Interviewer: What is the target, and what are you starting from?

Designer: The target is a MerR family transcriptional regulator from a Chloroflexota bacterium, possibly just one domain of it. MerR proteins are DNA-binding regulators of transcription.
Target sequence: MAGGVGLAVKAVRAETRGDRATIRIGDLAKRTGLTVRTIRYYEELGLLESVKRLDGGVRVYTNDDMRRLRFIQRLKMLGLSLQEMLELEGLYRKERTNRAVLPKLIEMLDRHLAQIGDHLAELEGLRDQIKGERERIAVRLLQEGTATE
The binder is a minibinder of 83 residues.
Starting binder sequence: HDDDDDDDSRFIKKIIKYIEEILPIIKELVKQGNIEEAIELGEELIEKLDEIVEELDGEAKEIIEELADEAIEKIIKILKRNS

A model of the two together, with the target as the first chain:
């Protein structure tokens, strides 16, 4: 798999294309559906880089920051925790290659697939409980109808 | 005049109490080395406060927004002291 080389090429292209900080936090919030406070929290945790401030001190973000937020949102939908995402970010910062990051991400996803499987079993059990109680009530209604005659 | 302010004041006091209840829990989680749960609880608090703010208007909204921002600053301070 050529993922490490592909990521490195993307990083170089983003730099050379001038991935400049032009997105303000309010617009970033609108486009991602996140609140300003949540974006600030992620930034302070280290999931998102705080980029330059414009003249007047306004925080601005890059298109890469937008992509990172959307990636974070996808991983959260898959059940990954913020701490797991911080682990991946830390590993990437140290190794600067997907080779170190991708195996760890696969390990995390496998763990969450197992957790999803457990949750499905729990939900199926609840569904069966509800069906059973519904059936017991339905039988009682039938008995009430024949007994009141 | 003051009757309406009393209702907002009671609600704001409940939110303050909720935040003051969560922050020590986050601090204790960090002391125990349970950083993952502390970070997730911090996010949960922020999301709940943002939901509340979204349904408010006027002065109550402004006050709760300030409380939420202060809570975030406190959470980050707690998390950074132990990293």
């Amino acid at each position: 798999m050529a993922g490490g080389v592909g990521l490195a090429v993307k990083a170089v292209r983003a730099e050379t294309r001038g991935d400049r900080a032009t997105i303000r936090i309010g617009d970033l919030a609108k486009r991602t559906g996140l609140t300003v406070r949540t974006i600030r929290y992620y930034e302070e945790l280290g999931l998102l880089e705080s980029v330059k401030r414009l003249d007047g001190g306004v925080r601005v973000y890059t298109n890469d920051d937008m992509r990172r937020l959307r990636f974070i949102q996808r991983l959260k939908m898959l059940g990954l925790s913020l701490q797991e995402m911080l682990e991946l970010e830390g590993l990437y910062r140290k190794e600067r290659t997907n080779r170190a990051v991708l195996p760890k991400l696969i390990e995390m996803l496998d763990r969450h697939l197992a957790q999803i499987g457990d949750h499905l079993a729990e939900l199926e059990g609840l569904r069966d409980q509800i069906k059973g109680e519904r059936e017991r009530i339905a039988v009682r209604l039938l008995q009430e109808g024949t007994a009141t005659e | 005049h003051d009757d309406d302010d009393d209702d907002d004041s009671r609600f704001i006091k409940k939110i303050i109490k909720y935040i003051e209840e969560i922050l020590p829990i986050i601090k204790e989680l960090v002391k125990q080395g349970n950083i993952e749960e502390a970070i997730e609880l911090g996010e949960e608090l922020i999301e709940k406060l943002d939901e509340i703010v979204e349904e408010l208007d006027g002065e109550a909204k402004e006050i709760i927004e300030e409380l939420a921002d202060e809570a975030i600053e406190k959470i980050i301070k707690i998390l950074k002291r132990n990293s």
Every structure and every outcome we discuss is computed, not measured, so whether any of these designs really binds is unknown.

Interviewer: How does the starting design sit on the target?

Designer: Its second and third helices lie against target helices carrying Arg37, Tyr41, Tyr42, Glu44, Leu45, Lys76 and Leu82, with Thr35 and Ser81 in nearby loops. From the binder's helix 2, Glu36, Ile39, Glu40, Glu43, Ile46 and Asp50 reach the target. From helix 3 come Glu65, Ala68, Asp69, Ile72, Ile75, Ile76 and Lys80. The modelled contacts mix nonpolar packing with salt bridges, several of them to Arg37.

Interviewer: The first variant is on helix 3, at a small residue facing the target: Ala68 to Val. What happens?

Designer: The substitution is expected to hurt, so the starting design remains the running best. Ala68 rests against the target's Arg37. With Val68, the model finds no binding arrangement it can trust, so there are no new contacts to compare. Valine is bulkier, and perhaps there is little room for it here.

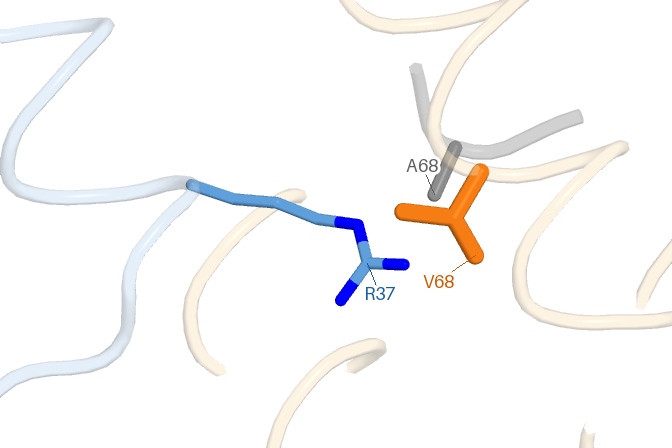
Binder Ala68 to Val, with the old side chain in gray, the new one in orange and the target's Arg37 in blue. Only one of the repeated predictions is pictured each time, with dashes for its possible hydrogen bonds; the discussion ignores those that don't recur across predictions.

Interviewer: Next is helix 2, with Glu43 to Leu.

Designer: This variant outperforms the starting design in silico and becomes the running best. Glu43 touches the target's Tyr41 and Leu82, hydrogen-bonds to Tyr42 and forms a salt bridge with Lys76. Leu43 gives up both polar interactions and instead lies against Tyr41, Tyr42 and Leu82. The likely reason is that a nonpolar side chain suits these largely nonpolar and aromatic neighbours better than a charged one.

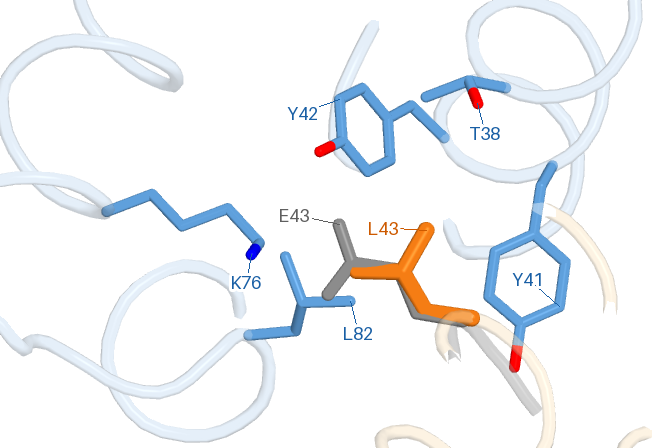
Binder Glu43 to Leu, shown with the target's Thr38, Tyr41, Tyr42, Lys76 and Leu82.

Interviewer: With Leu43 in place, the next substitution is Asp69 to Asn, on helix 3.

Designer: It underperforms the running best in silico by a wide margin and is dropped. In the running best, Asp69 forms salt bridges with the target's Arg37 and Arg40. The model gives no reliable placement for the Asn69 variant. Asparagine is close to aspartate in size but has no charge, so the loss of those salt bridges is a plausible cause.

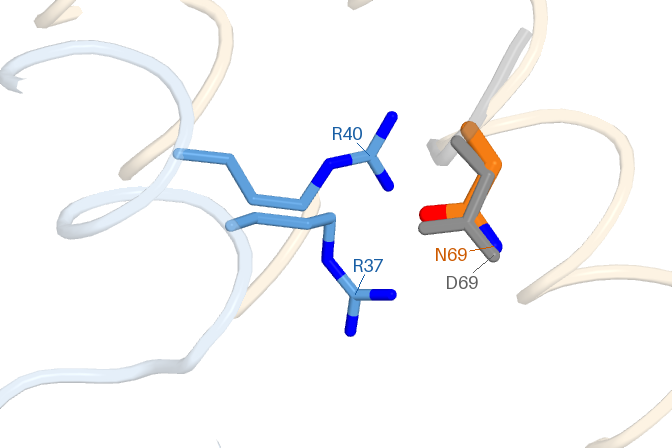
Binder Asp69 to Asn, laid onto the earlier design's pose, with the target's Arg37 and Arg40.

Interviewer: Now two substitutions on helix 2 together: Leu43 to Ile and Asp50 to Thr.

Designer: The pair is expected to hurt badly, and the running best stands. Leu43 covers the target's Tyr41, Tyr42 and Leu82, while Asp50 hydrogen-bonds to Thr35 and forms a salt bridge with Arg37. Neither set of contacts can be read in the variant, because its predicted placement is unreliable. Threonine cannot supply aspartate's charge, but the two changes came together, so the blame can't be divided.

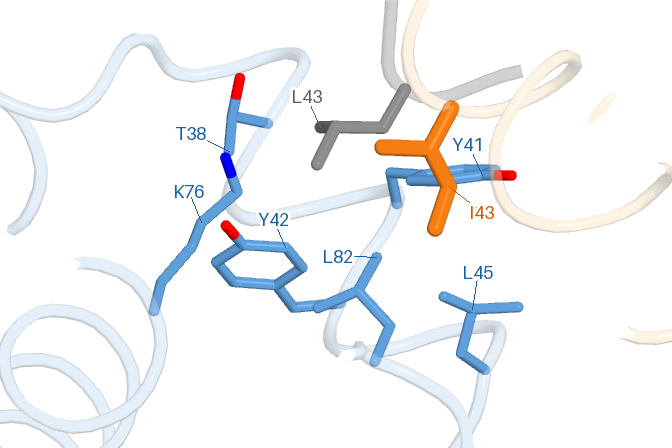
Binder Leu43 to Ile, laid onto the earlier design's pose, with the target's Thr38, Tyr41, Tyr42, Leu45, Lys76 and Leu82.

Interviewer: Another pair: Leu43 to Asn on helix 2, and Glu65 to Asp on helix 3.

Designer: Again the predicted loss is large, and neither substitution is kept. Leu43 has its nonpolar contacts with the target's Tyr41, Tyr42 and Leu82, whereas Glu65 makes only marginal contact with Arg37. No dependable arrangement emerges for the variant. Polar asparagine looks a poor match for Leu43's surroundings, though this pair alone can't show which substitution does the damage.

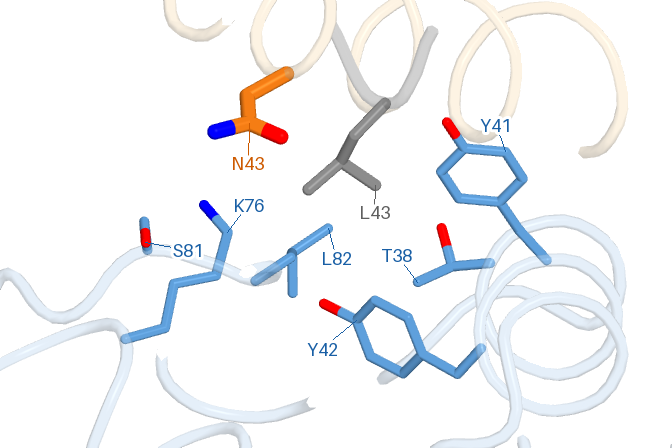
Binder Leu43 to Asn, laid onto the earlier design's pose, with the target's Thr38, Tyr41, Tyr42, Lys76, Ser81 and Leu82.

Interviewer: Asp50 comes up alone this time, as Asp50 to Ala.

Designer: In silico, this underperforms the running best by a large margin, so Asp50 stays. That residue touches the target's Thr35 and Arg37, with a hydrogen bond to the first and a salt bridge to the second. Alanine's small, uncharged side chain can make neither interaction, which probably explains the drop. The variant's own contacts can't be read with any confidence.

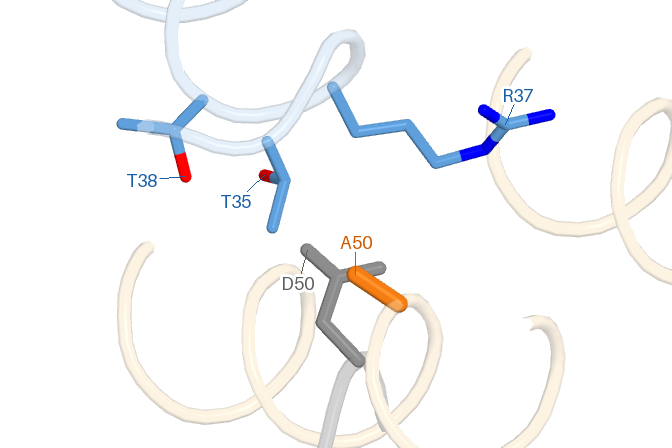
Binder Asp50 to Ala, with the target's Thr35, Arg37 and Thr38.

Interviewer: Toward the end of helix 3, the substitution is Leu79 to Ile.

Designer: It is predicted to make no real difference, and the running best keeps leucine. Leu79 lies against the target's Tyr41; Ile79 has only a slight contact with Tyr41 and Leu45. Elsewhere, the binder's Lys80 gains a hydrogen bond to the backbone of the target's Glu44. The two side chains are equally nonpolar and similar in size, which fits the level result.

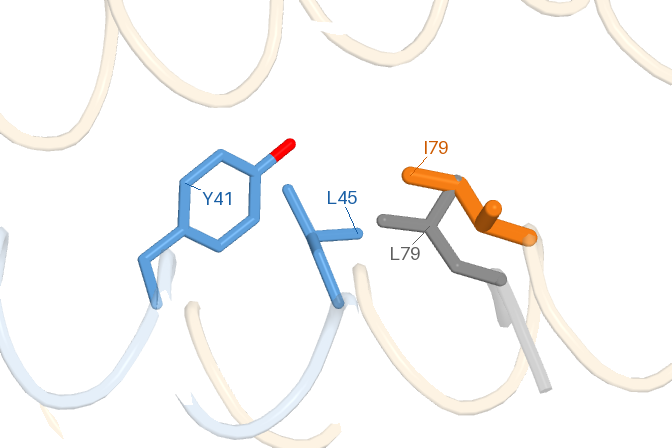
Binder Leu79 to Ile, with the target's Tyr41 and Leu45.

Interviewer: Back to position 43, with Leu43 to His.

Designer: This one is expected to hurt, and Leu43 remains. On paper the contacts look good: His43 still meets the target's Tyr41, Tyr42 and Leu82, and adds a hydrogen bond to Tyr42. Nearby, Glu40 gains contact with Ser81 while Glu36 loses some. The contact list therefore doesn't account for the drop, though histidine's greater polarity may be a poorer fit among these neighbours.

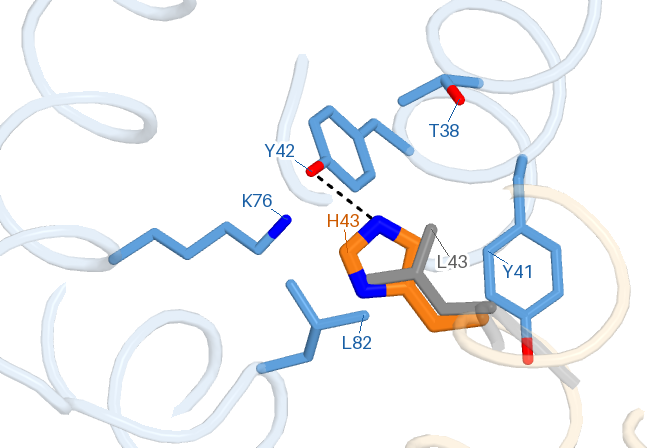
Binder Leu43 to His, with the target's Thr38, Tyr41, Tyr42, Lys76 and Leu82.

Interviewer: Near the start of helix 2, the variant carries Glu36 to Met.

Designer: It underperforms the running best in silico, so Glu36 stays. Glu36 hydrogen-bonds to the target's Ser81 and also touches Gln83. Met36 keeps the Gln83 contact and picks up Leu86, but Ser81 is lost. Methionine's side chain can't replace that hydrogen bond, and the added nonpolar contact apparently doesn't make up for it.

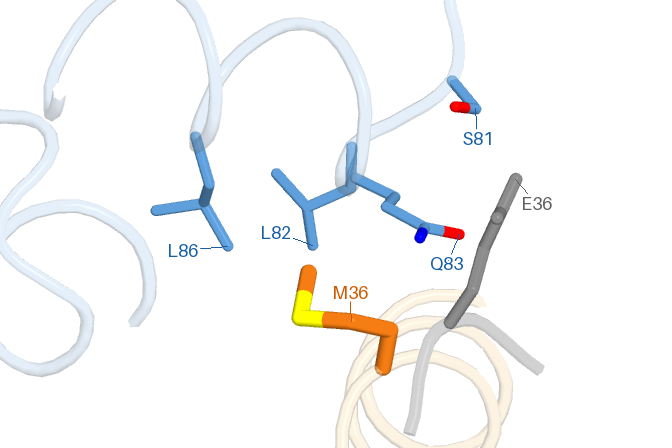
Binder Glu36 to Met, with the target's Ser81, Leu82, Gln83 and Leu86.

Interviewer: Position 69 again, now as Asp69 to Val.

Designer: A large loss is predicted, and aspartate is retained. Its salt bridges with the target's Arg37 and Arg40 are what the running best has here, and the Val69 variant has no placement solid enough to examine. Valine is uncharged, as asparagine is, and both substitutions are predicted to cost a great deal. That makes the negative charge the likeliest thing that matters.

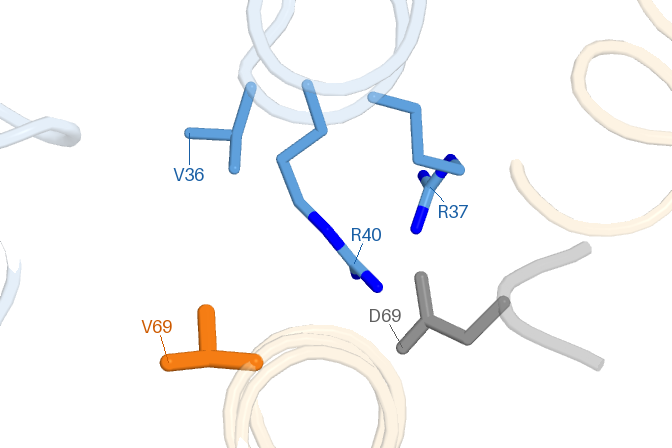
Binder Asp69 to Val, laid onto the earlier design's pose, with the target's Val36, Arg37 and Arg40.

Interviewer: Two more on helix 2, made together: Gly42 to Val and Ile46 to Tyr.

Designer: They are expected to hurt severely, and both are left out. Gly42 only grazes the target's Tyr41, while Ile46 sits against Arg37 and Tyr41. The model can't place the variant reliably. Both new side chains are larger than the old ones, so crowding is possible, but nothing here separates one substitution's effect from the other's.

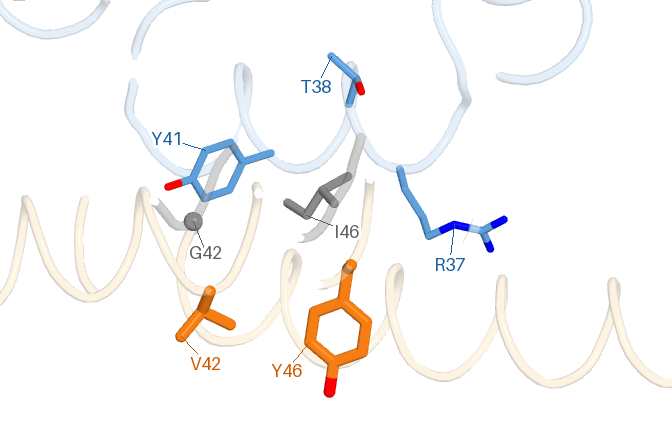
Binder Ile46 to Tyr and Gly42 to Val, laid onto the earlier design's pose, with the target's Arg37, Thr38 and Tyr41.

Interviewer: On helix 3, Ile72 to Met.

Designer: This substitution outperforms in silico, and the running best now carries Met72 alongside Leu43. Ile72 touches only the target's Arg37. Met72 keeps that contact and extends to Arg40 and Tyr41. Methionine is longer and more flexible while still nonpolar, which probably lets it cover more of the surface.

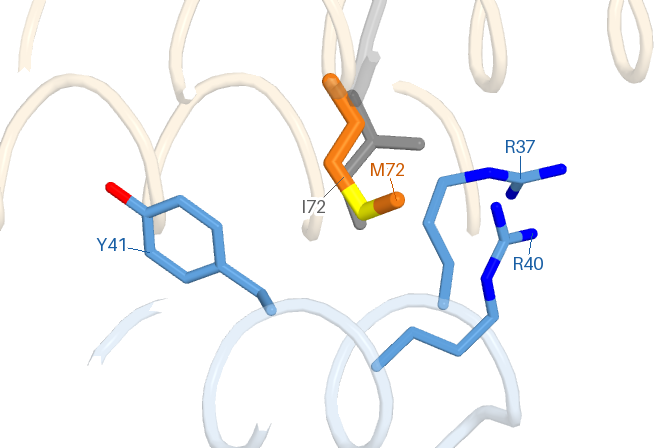
Binder Ile72 to Met, with the target's Arg37, Arg40 and Tyr41.

Interviewer: The next variant joins Ile39 to Ala on helix 2 with Leu79 to Glu on helix 3.

Designer: Predicted binding falls sharply, and the running best is unchanged. Ile39 lies against the target's Leu45 and Leu82, and its backbone hydrogen-bonds to Tyr41. Leu79 sits on Tyr41. No trustworthy contacts remain to read in the variant. One substitution shrinks a nonpolar side chain and the other puts a charge in place of one; either could be responsible, or both.

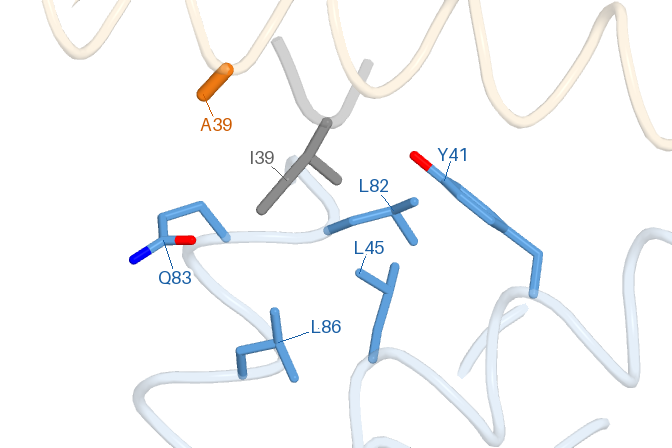
Binder Ile39 to Ala, laid onto the earlier design's pose, with the target's Tyr41, Leu45, Leu82, Gln83 and Leu86.

Interviewer: Now Glu65 to Asp by itself.

Designer: It comes out level with the running best, which keeps Glu65. The residue's backbone hydrogen bond to the target's Arg37 survives, and Asp65 adds a salt bridge with the same arginine. That extra interaction brings no clear predicted gain. The acidic charge is the same in both, which is consistent with so small an effect.

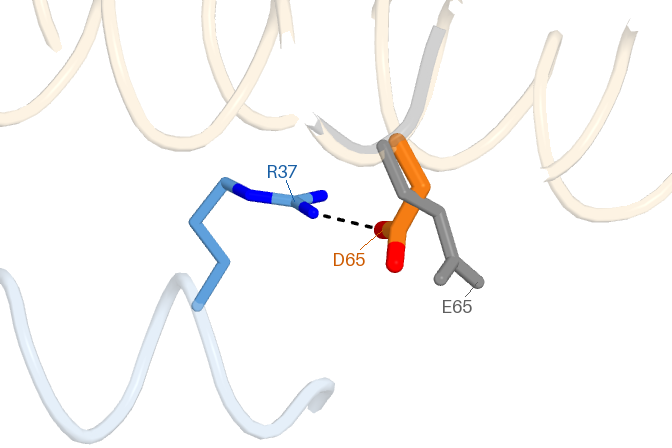
Binder Glu65 to Asp, with the target's Arg37.

Interviewer: The same Glu65 to Asp, this time with Ile76 to Val, also on helix 3.

Designer: Again there is no meaningful predicted change, and neither is carried forward. Asp65 shows the same backbone hydrogen bond and salt bridge to the target's Arg37. Val76 keeps Ile76's contacts with Tyr41 and Glu44. Valine is slightly smaller but just as nonpolar, so the match is unsurprising.

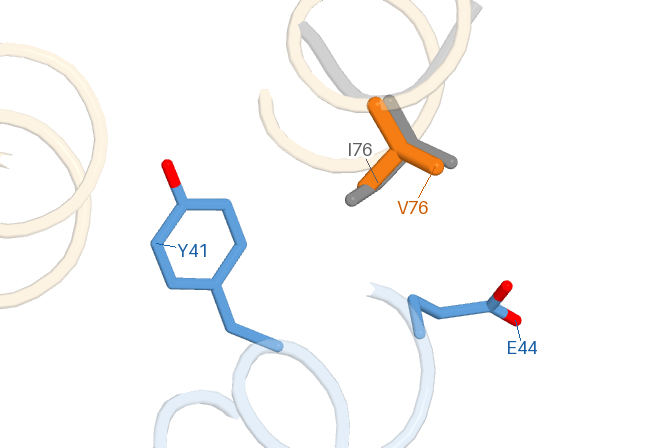
Binder Ile76 to Val, with the target's Tyr41 and Glu44.

Interviewer: What about a substitution that keeps the charge at position 50: Asp50 to Glu?

Designer: It is expected to hurt, and by a lot, so aspartate stays. Glu50 still touches the target's Thr35 and Arg37 and still forms the salt bridge with Arg37. What disappears is the hydrogen bond to Thr35. Glutamate is one carbon longer, so the site seems to depend on side-chain length as well as charge.

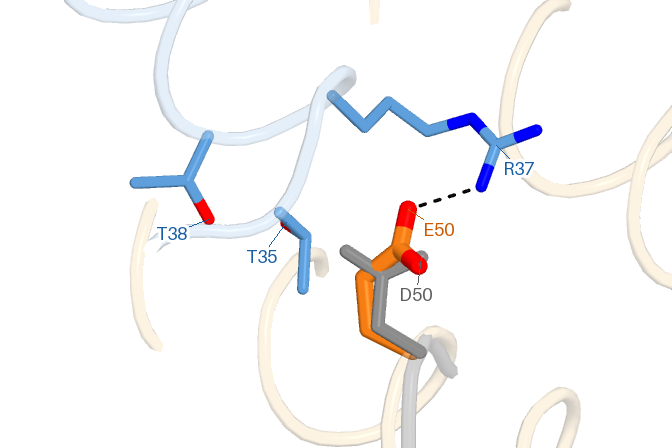
Binder Asp50 to Glu, with the target's Thr35, Arg37 and Thr38.

Interviewer: And Ile76 to Val on its own?

Designer: The prediction puts it on a par with the running best, and Ile76 is kept. Both side chains meet the target's Tyr41 and Glu44, so the contacts show no difference. Two similar nonpolar residues appear interchangeable here.

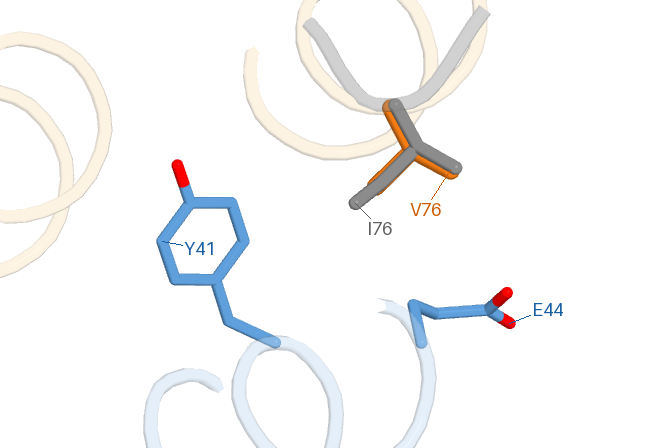
Binder Ile76 to Val as a single substitution, with the target's Tyr41 and Glu44.

Interviewer: Next, Ile39 to Met on helix 2 together with Glu65 to Asp on helix 3.

Designer: The pair outperforms in silico, and both substitutions enter the running best. Met39 keeps the backbone hydrogen bond to the target's Tyr41 and the contact with Leu45. It exchanges Leu82 for Gln83 and Leu86. Asp65 again adds its salt bridge with Arg37. Because Glu65 to Asp alone made no difference in this same background, the gain points to Met39, whose longer nonpolar side chain may reach more of the target.

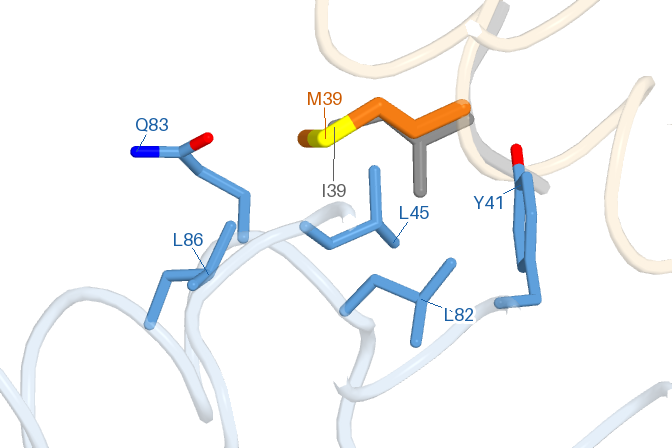
Binder Ile39 to Met, with the target's Tyr41, Leu45, Leu82, Gln83 and Leu86.

Interviewer: Where does that leave the design?

Designer: That last variant is the overall best. It differs from the start by Ile39 to Met, Glu43 to Leu, Glu65 to Asp and Ile72 to Met, and it is predicted to be far better than the start, with a confidently modelled interface.
Final binder sequence: HDDDDDDDSRFIKKIIKYIEEILPIIKELVKQGNIEEAMELGLELIEKLDEIVEELDGEAKEIIDELADEAMEKIIKILKRNS

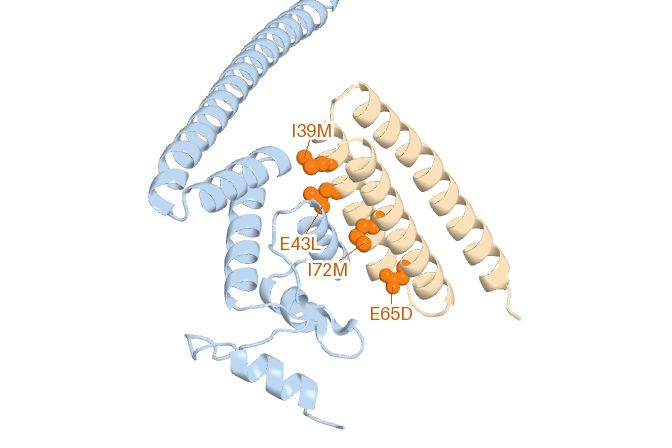
The whole final complex, with the target in pale blue, the binder in pale orange and the side chains that differ from the start as orange spheres.

Interviewer: So what does this target want from a binder?

Designer: The predictions favor a nonpolar surface framed by well-placed acids. Around the target's Tyr41, Tyr42 and Leu82, position 43 does best with leucine: glutamate and histidine both do worse, and isoleucine and asparagine appear only in pairs that fail. Positions 39 and 72 favor methionine, long and nonpolar, over isoleucine. Positions 76 and 79 need something nonpolar but tolerate a close relative, valine at 76 and isoleucine at 79.

The target's Arg37 and Arg40 call for negative charge. Position 69 should stay aspartate, since both uncharged replacements are predicted to cost heavily. Position 50 is stricter still: even glutamate fails, so aspartate's length seems to matter too. Position 65 accepts either acid. At position 36, glutamate's hydrogen bond to the target's Ser81 looks worth more than extra nonpolar contact.

As for what to avoid, don't remove the acids facing those arginines, and don't put polar groups at position 43. Be wary of added bulk at position 68, where valine is expected to hurt. Bulk at 42 and 46 is also suspect, as is alanine at 39 or a charge at 79, but those were only tried in pairs, so the doubt remains.